The starting design is a nanobody set against the sugar-specific transcriptional regulator TrmB from Haloferacales, possibly just one domain of it.

Target: MQQTVPTIEVPGELNSPAAKLVYLYLTTHDGASITDLQDGLEMKKISLYSILGTLSKRGFVRQDEERYHIAN

Starting nanobody: QVQLQESGGGLVQAGGSLRLSCAASGSTSGIEITGWYRQAPGKEREFVAGIDSGGNTDYADSVKGRFTISRDNAKNTVYLQMNSLKPEDTAVYYCAVFVFRRSSGGGSRPSLIAYWGQGTQVTVSS

Predicted starting complex, target first:
């Protein structure tokens, strides 16, 4: 069944639904602060920092001051 | 809009098992991720388990090896099998789905929107 929204590609190596949620949130909300992610995804900050650290190390996310963005 | 109905909660002794169900209805196309969350009294709501459209799963460290999330696409239902339950698993369990939707304000970019169930109580006695 074809999706009804614009195609948003998630890197294939993101096999964790939690990491996928963070990635998708950052894509669809044009970046976010840690508080934005906590409120939007209902995840604890310690979990979000762990996920963001992994995504950043793998080159999927970058941080500009207090905001996180998808790395282009 | 998506409506979610959780079921399967209850009272169980430590070491026991429960299976939670989350039945989705309404506009269910475009669901990217379905997740289970829980909230114990006086604590923040926390992610427990998730399953994406491709069938990949993820679990909070505290439940890995004890909980299993699965999906029946024919029934639009996601399950959480909870084994080896502990008193610290006591919480209200919520189902959530994450979907791309355009805002009602007519913006050009879709948003990732969450729809939540009403919750089902799980109580694990020692």
């Amino acid at each position: 069944m074809q999706q009804t929204v614009p195609t948003i590609e998630v890197p294939g190596e993101l096999n964790s639904p939690a990491a996928k949620l963070v990635y998708l949130y950052l894509t669809t909300h044009d970046g976010a602060s840690i508080t934005d992610l906590q409120d939007g995804l209902e995840m604890k900050k310690i979990s979000l920092y762990s996920i963001l650290g992994t995504l950043s190390k793998r080159g999927f996310v970058r941080q500009d001051e207090e905001r996180y963005h998808i790395a282009n | 809009q998506v409506q979610l109905q959780e079921s399967g909660g209850g009272l169980v002794q430590a070491g026991g098992s429960l299976r939670l169900s989350c039945a989705a209805s309404g506009s269910t196309s475009g669901i990217e991720i379905t997740g289970w969350y829980r909230q114990a009294p006086g604590k923040e709501r926390e992610f427990v388990a998730g399953i994406d459209s491709g069938g990949n799963t993820d679990y909070a460290d505290s439940v890995k090896g004890r909980f299993t999330i699965s999906r029946d696409n024919a029934k639009n239902t996601v399950y959480l099998q909870m084994n080896s339950l502990k008193p610290e698993d006591t919480a209200v369990y919520y189902c959530a789905v994450f979907v791309f939707r355009r805002s009602s304000g007519g913006g050009s970019r879709p948003s990732l929107i969450a729809y939540w169930g009403q919750g089902t109580q799980v109580t694990v006695s020692s």

Numbering is sequential along each chain, rather than by an antibody scheme. The nanobody's CDR1 and CDR2 loops meet the target around Pro17 and Lys20, CDR3 reaches from the target's Val5 across to Leu21, Thr28 and Leu41, and the framework lies along target residues Leu41 to Lys44. Every structure and binding outcome here is a computer prediction, not a measurement.

## Round 1: position 101

Problem: What does R101Y do in CDR3?

Solution: Predicted affinity increases greatly, making this the current lead. Neither side chain holds a steady contact with the target, so the effect may be indirect. Elsewhere, the binder's Asp52 reaches the target's Pro17, and Asp58 gains a hydrogen bond to the target's Ala18 backbone.

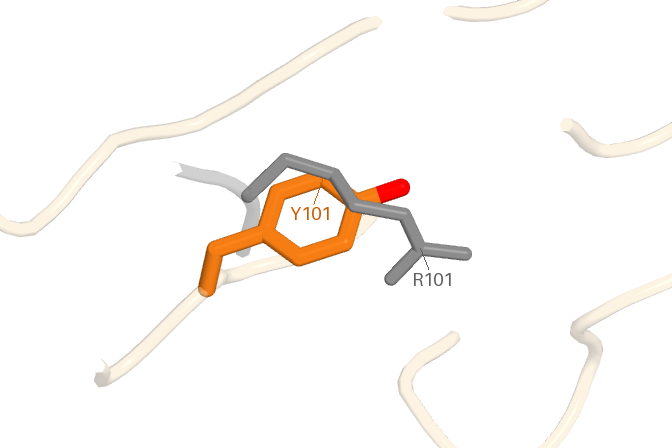
R101Y, with the old side chain gray and the new one orange; target residues, blue in close-ups, are too distant to appear. Only one of the repeated predictions is pictured each time, with dashes for its possible hydrogen bonds; only those that persist from model to model count as bonds in the text.

## Round 2: positions 56 and 111

Problem: How does N56G/S111L, spanning CDR2 and CDR3, fare?

Solution: It ranks far lower. In the current lead, Asn56 rests against the target's Asn15 and Ser111 grazes the target's Thr28. The variant cannot be placed reliably, and either lost packing or added bulk could be responsible.

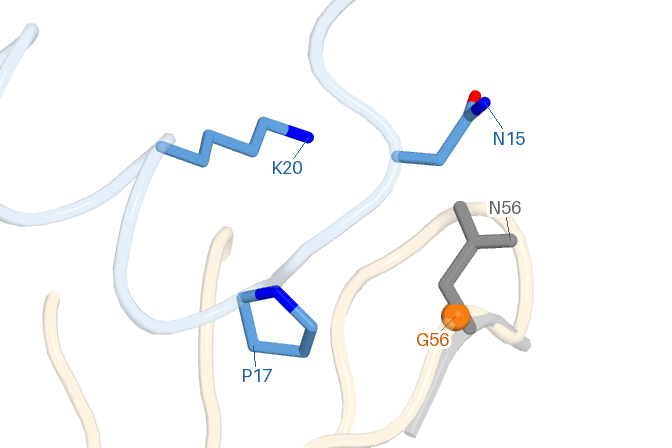
N56G beside the target's Asn15, Pro17 and Lys20.

## Round 3: position 102

Problem: What follows from R102I in CDR3?

Solution: The replacement is predicted to be very harmful. Arg102 only brushes the target's Ile8, yet with isoleucine the binding mode becomes uncertain. So light a contact does not explain the loss.

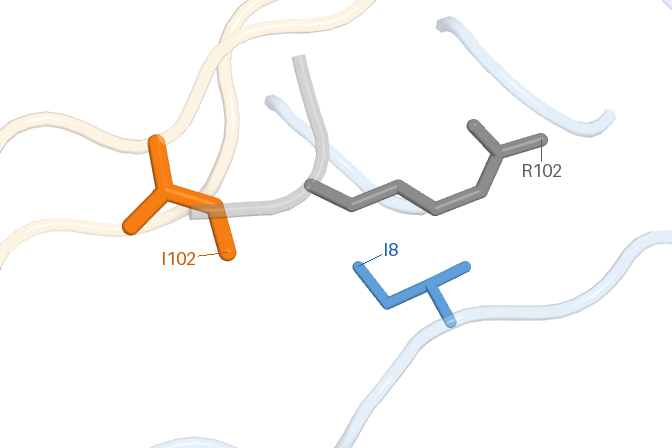
R102I overlaid on the earlier pose, near the target's Ile8.

## Round 4: position 51

Problem: How does CDR2 respond to I51Q?

Solution: Predicted affinity decreases. Both residues merely skim the target's Pro17. Position 51 usually faces the nanobody's core, so a polar glutamine may support the loop less well.

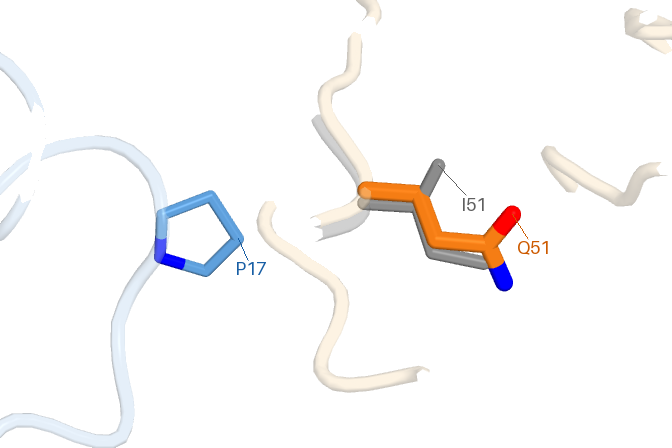
I51Q near the target's Pro17.

## Round 5: positions 33, 98 and 104

Problem: What comes of I33M/F98L/S104R, across CDR1 and CDR3?

Solution: A much weaker binder is expected, and its placement is uncertain. In the current lead, Ile33 and Phe98 both press on the target's Leu21, while Ser104 has no lasting contact. Reshaping that hydrophobic cluster may be costly, but no replacement is tested alone.

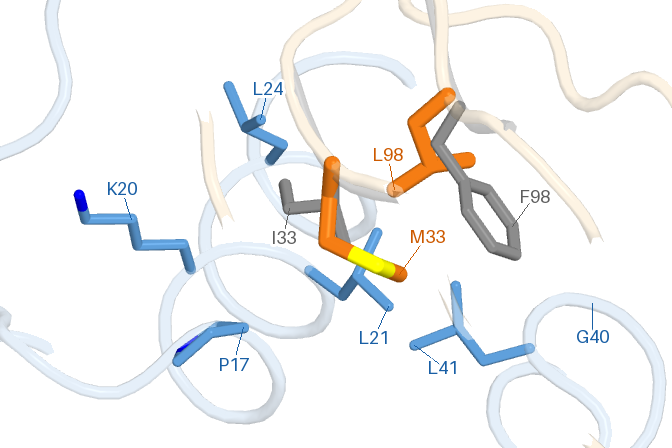
I33M and F98L overlaid on the earlier pose, around the target's Lys20, Leu21 and Leu41.

## Round 6: positions 50 and 58

Problem: What is the effect of G50W/D58M in CDR2?

Solution: The pair is predicted to be deleterious. Where glycine hardly reaches the target, Trp50 covers its Pro17, Ala18, Leu21 and Met43. However, Met58 cannot reproduce aspartate's hydrogen bonds to the target's Ser16 and Ala18, and the binder's Glu46 loses its salt bridge to the target's Lys44. These polar losses may outweigh the new packing.

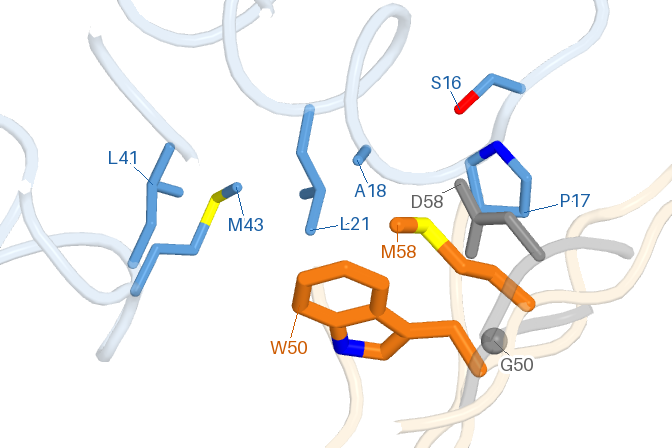
G50W and D58M beside the target's Ser16, Ala18, Leu21 and Met43.

## Round 7: position 52

Problem: Where does D52G, in CDR2, leave the design?

Solution: It ranks far lower. Asp52 lies against the target's Pro17 and forms a salt bridge with its Lys20, whereas glycine keeps only a faint touch on the proline. Losing that charge pair is the likely cause.

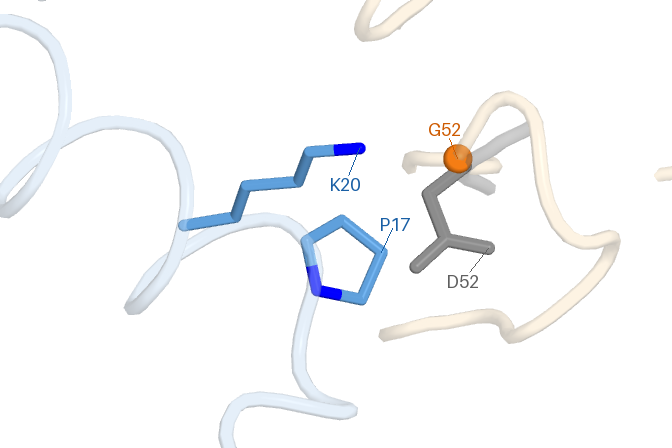
D52G facing the target's Pro17 and Lys20.

## Round 8: positions 29, 50 and 112

Problem: How does S29F/G50F/L112M, one replacement per CDR, perform?

Solution: Predicted affinity increases, and this becomes the current lead. Phe29 reaches the target's Val5, which serine did not. Phe50 covers the same nonpolar patch as tryptophan did, now with Asp58 retained. Met112 trades the target's Leu24 for Thr28 and Leu41 while keeping Tyr25. Broader hydrophobic packing plausibly helps, though the credit cannot be divided.

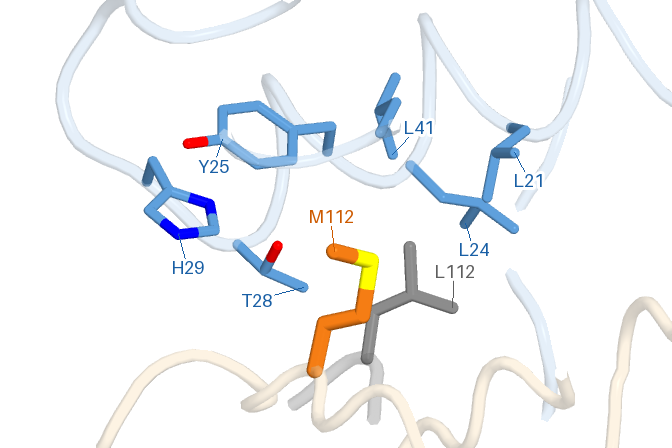
L112M among the target's Leu24, Tyr25, Thr28 and Leu41.

## Round 9: positions 29, 30 and 98

Problem: What happens with F29S/G30R/F98Y, in CDR1 and CDR3?

Solution: The variant is expected to be a weaker binder. Ser29 gives up the target's Val5, and Arg30, like glycine, finds no steady partner. Tyr98 keeps the target's Leu21 but loses Leu41, perhaps because a hydroxyl suits that greasy spot poorly.

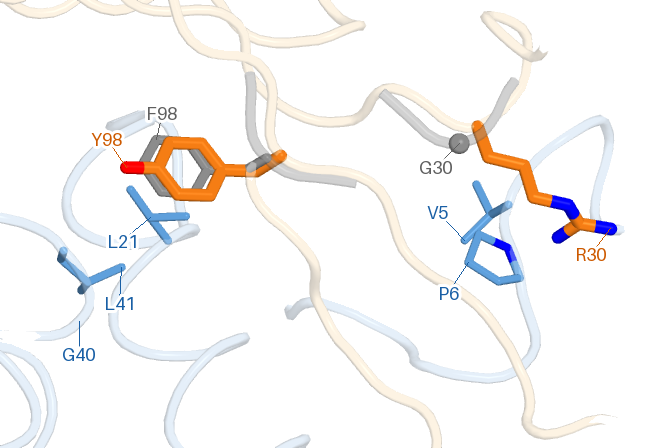
F98Y and G30R, with the target's Val5, Leu21 and Leu41.

## Round 10: position 100

Problem: What does F100L mean for CDR3?

Solution: It is predicted to be neutral, and the current lead stays. Phe100 spans the target's Ile8, Leu21, Leu24 and Thr28, while leucine keeps only Ile8. The binder's Glu32 and Met112 pick up the two target leucines, which may compensate.

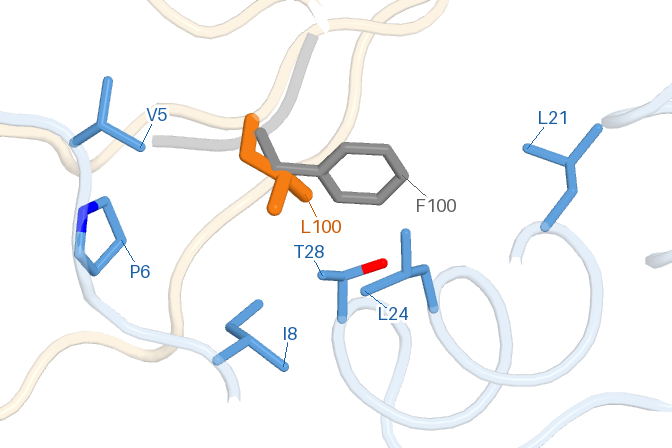
F100L among the target's Ile8, Leu21, Leu24 and Thr28.

## Round 11: position 101

Problem: How does Y101A, in CDR3, compare?

Solution: The replacement is predicted to be harmless but no improvement, so tyrosine stays. Tyr101 by now leans on the target's Gln3, while alanine just grazes the target's Ile8. This suggests that the gain in round 1 owes more to removing arginine than to adding a ring.

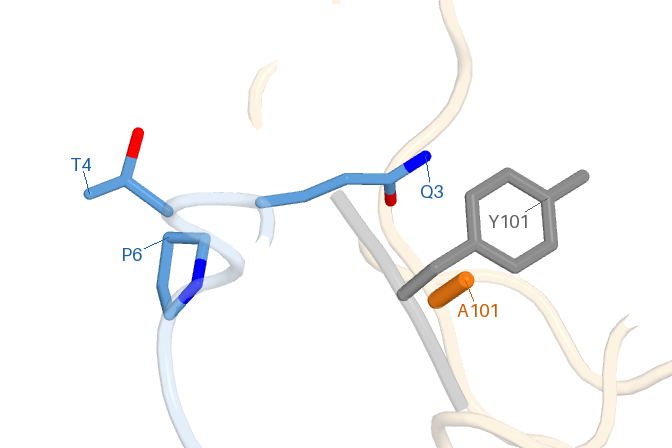
Y101A near the target's Gln3, Thr4 and Pro6.

## Round 12: positions 29 and 100

Problem: What results from F29V/F100Y, in CDR1 and CDR3?

Solution: The pair ranks lower. Val29 meets the target's Gln3 instead of Val5. Tyr100 holds the target's Leu24 and Thr28 but lets go of Ile8 and Leu21. Thinner hydrophobic coverage from either replacement may be the reason.

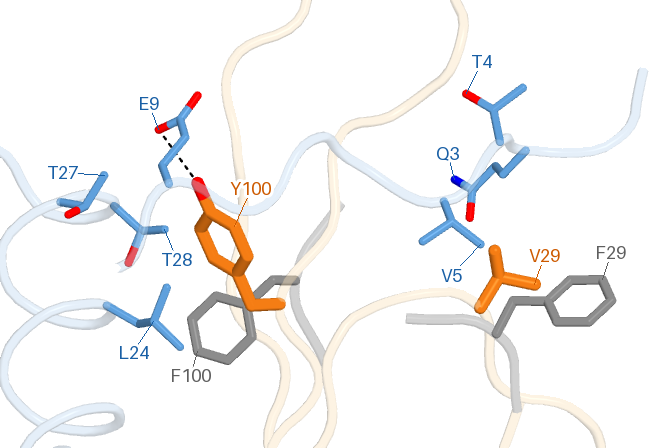
F100Y and F29V, with the target's Gln3, Val5, Leu24 and Thr28.

## Round 13: positions 50, 56 and 104

Problem: How does F50Y/N56G/S104D, across CDR2 and CDR3, turn out?

Solution: Predicted affinity decreases sharply, and no dependable binding mode emerges. The replacements add a hydroxyl at the target's Ala18, Leu21 and Met43 patch, remove Asn56 from the target's Asn15 and Pro17, and put a charge near its N-terminus. N56G also features in round 2, making it a suspect, though an unproven one.

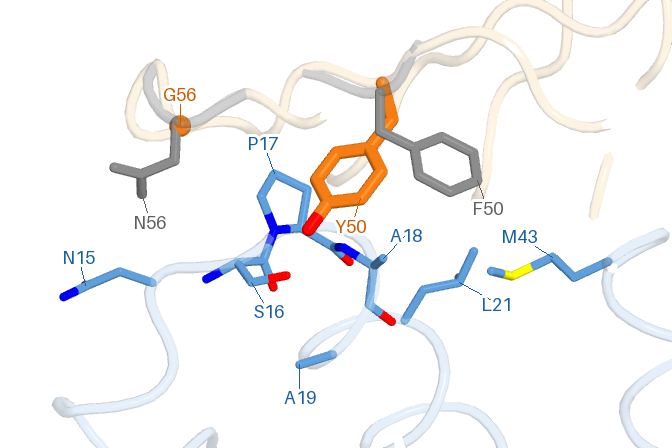
F50Y and N56G overlaid on the earlier pose, near the target's Asn15, Pro17, Leu21 and Met43.

## Round 14: positions 108 and 109

Problem: What does S108Y/R109K do in CDR3?

Solution: The pair is predicted to be beneficial and becomes the current lead. Unlike serine, Tyr108 settles against the target's Val5, which the binder's Phe29 releases. Lys109 drops arginine's contacts with the target's Thr28 and Asp30, while the binder's Ile31 gains the target's Ile8 and Leu24. This hydrophobic rearrangement may explain the gain.

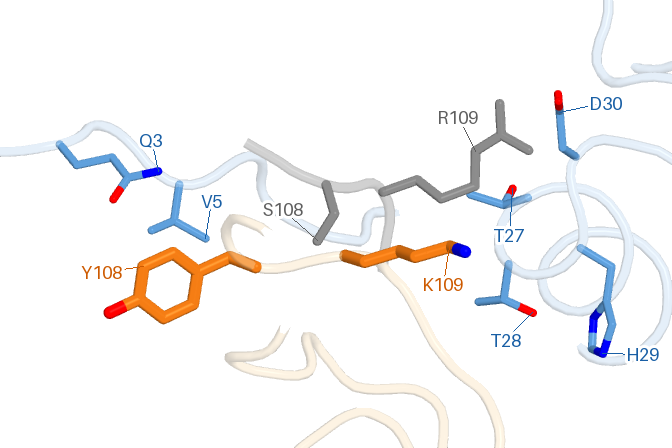
S108Y and R109K, with the target's Val5, Thr28 and Asp30.

## Round 15: positions 50, 56 and 101

Problem: What is the outcome of F50G/N56R/Y101R, in CDR2 and CDR3?

Solution: It ranks far lower. Gly50 vacates the target's Ala18, Leu21 and Met43. Arg56 hydrogen-bonds to the target's Asn15 but brings positive charge close to its Lys20. Arg101, again without a steady partner, reverses round 1. Any of these could contribute.

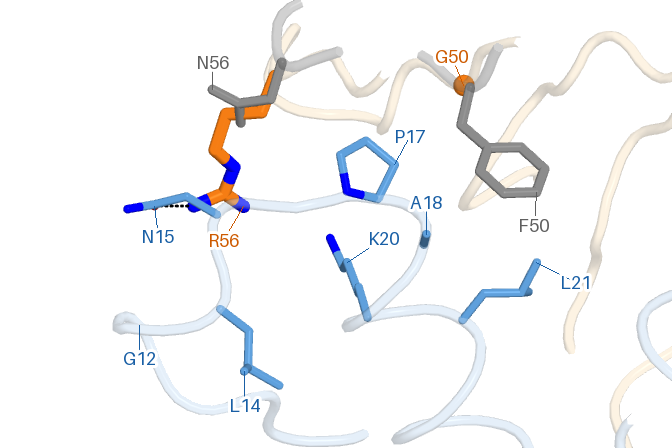
N56R and F50G near the target's Asn15, Ala18, Lys20 and Leu21.

## Round 16: position 107

Problem: How does CDR3 take G107Q?

Solution: The replacement is predicted to be harmful. Neither residue engages the target steadily, so contacts offer no explanation. Glycine may allow a loop shape that glutamine resists.

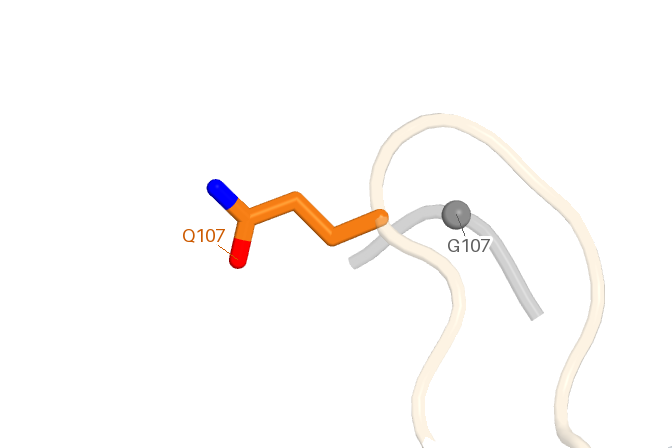
G107Q, with no target residue near enough to be drawn.

## The final design

The best design comes from round 14 and carries S29F/G50F/R101Y/S108Y/R109K/L112M. It ranks far higher than the start, with a confidently predicted interface.

Final nanobody: QVQLQESGGGLVQAGGSLRLSCAASGSTFGIEITGWYRQAPGKEREFVAFIDSGGNTDYADSVKGRFTISRDNAKNTVYLQMNSLKPEDTAVYYCAVFVFYRSSGGGYKPSMIAYWGQGTQVTVSS

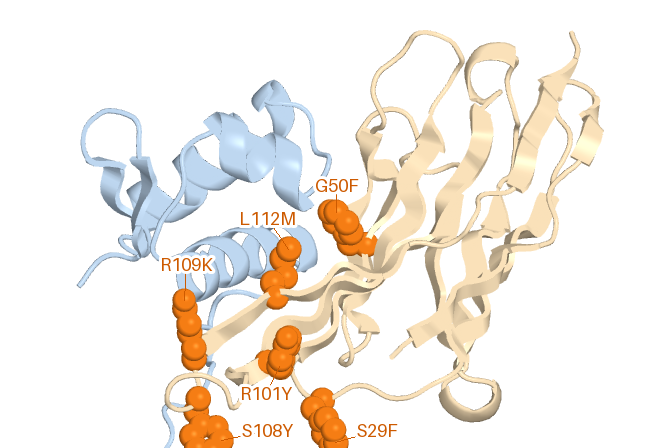
The final complex, with the target pale blue, the binder pale orange and the changed side chains as orange spheres.

## What this target wants

The predictions favor a hydrophobic center with polar partners around it. The binder's Ile33, Phe50, Phe98 and Phe100 gather around the target's Leu21, with Ile31, Tyr108 and Met112 extending the cover to the target's Ile8, Val5 and Tyr25. Leucine is tolerated at binder position 100, but variants with tyrosine at 50, 98 or 100 all rank lower, always alongside other replacements.

Among polar contacts, the clearest preference is for the binder's Asp52 opposite the target's Lys20. The best design also keeps Asn56 by the target's Asn15, Asp58 hydrogen-bonded to its Ser16 and Ala18, and Glu46 paired with its Lys44.

The predictions argue against arginine at binder position 101 and, less firmly, against positive charge near the target's Lys20. They also favor keeping the binder's Ile51, Arg102 and Gly107, whose replacements rank lower even though these residues have little or no contact with the target when tested.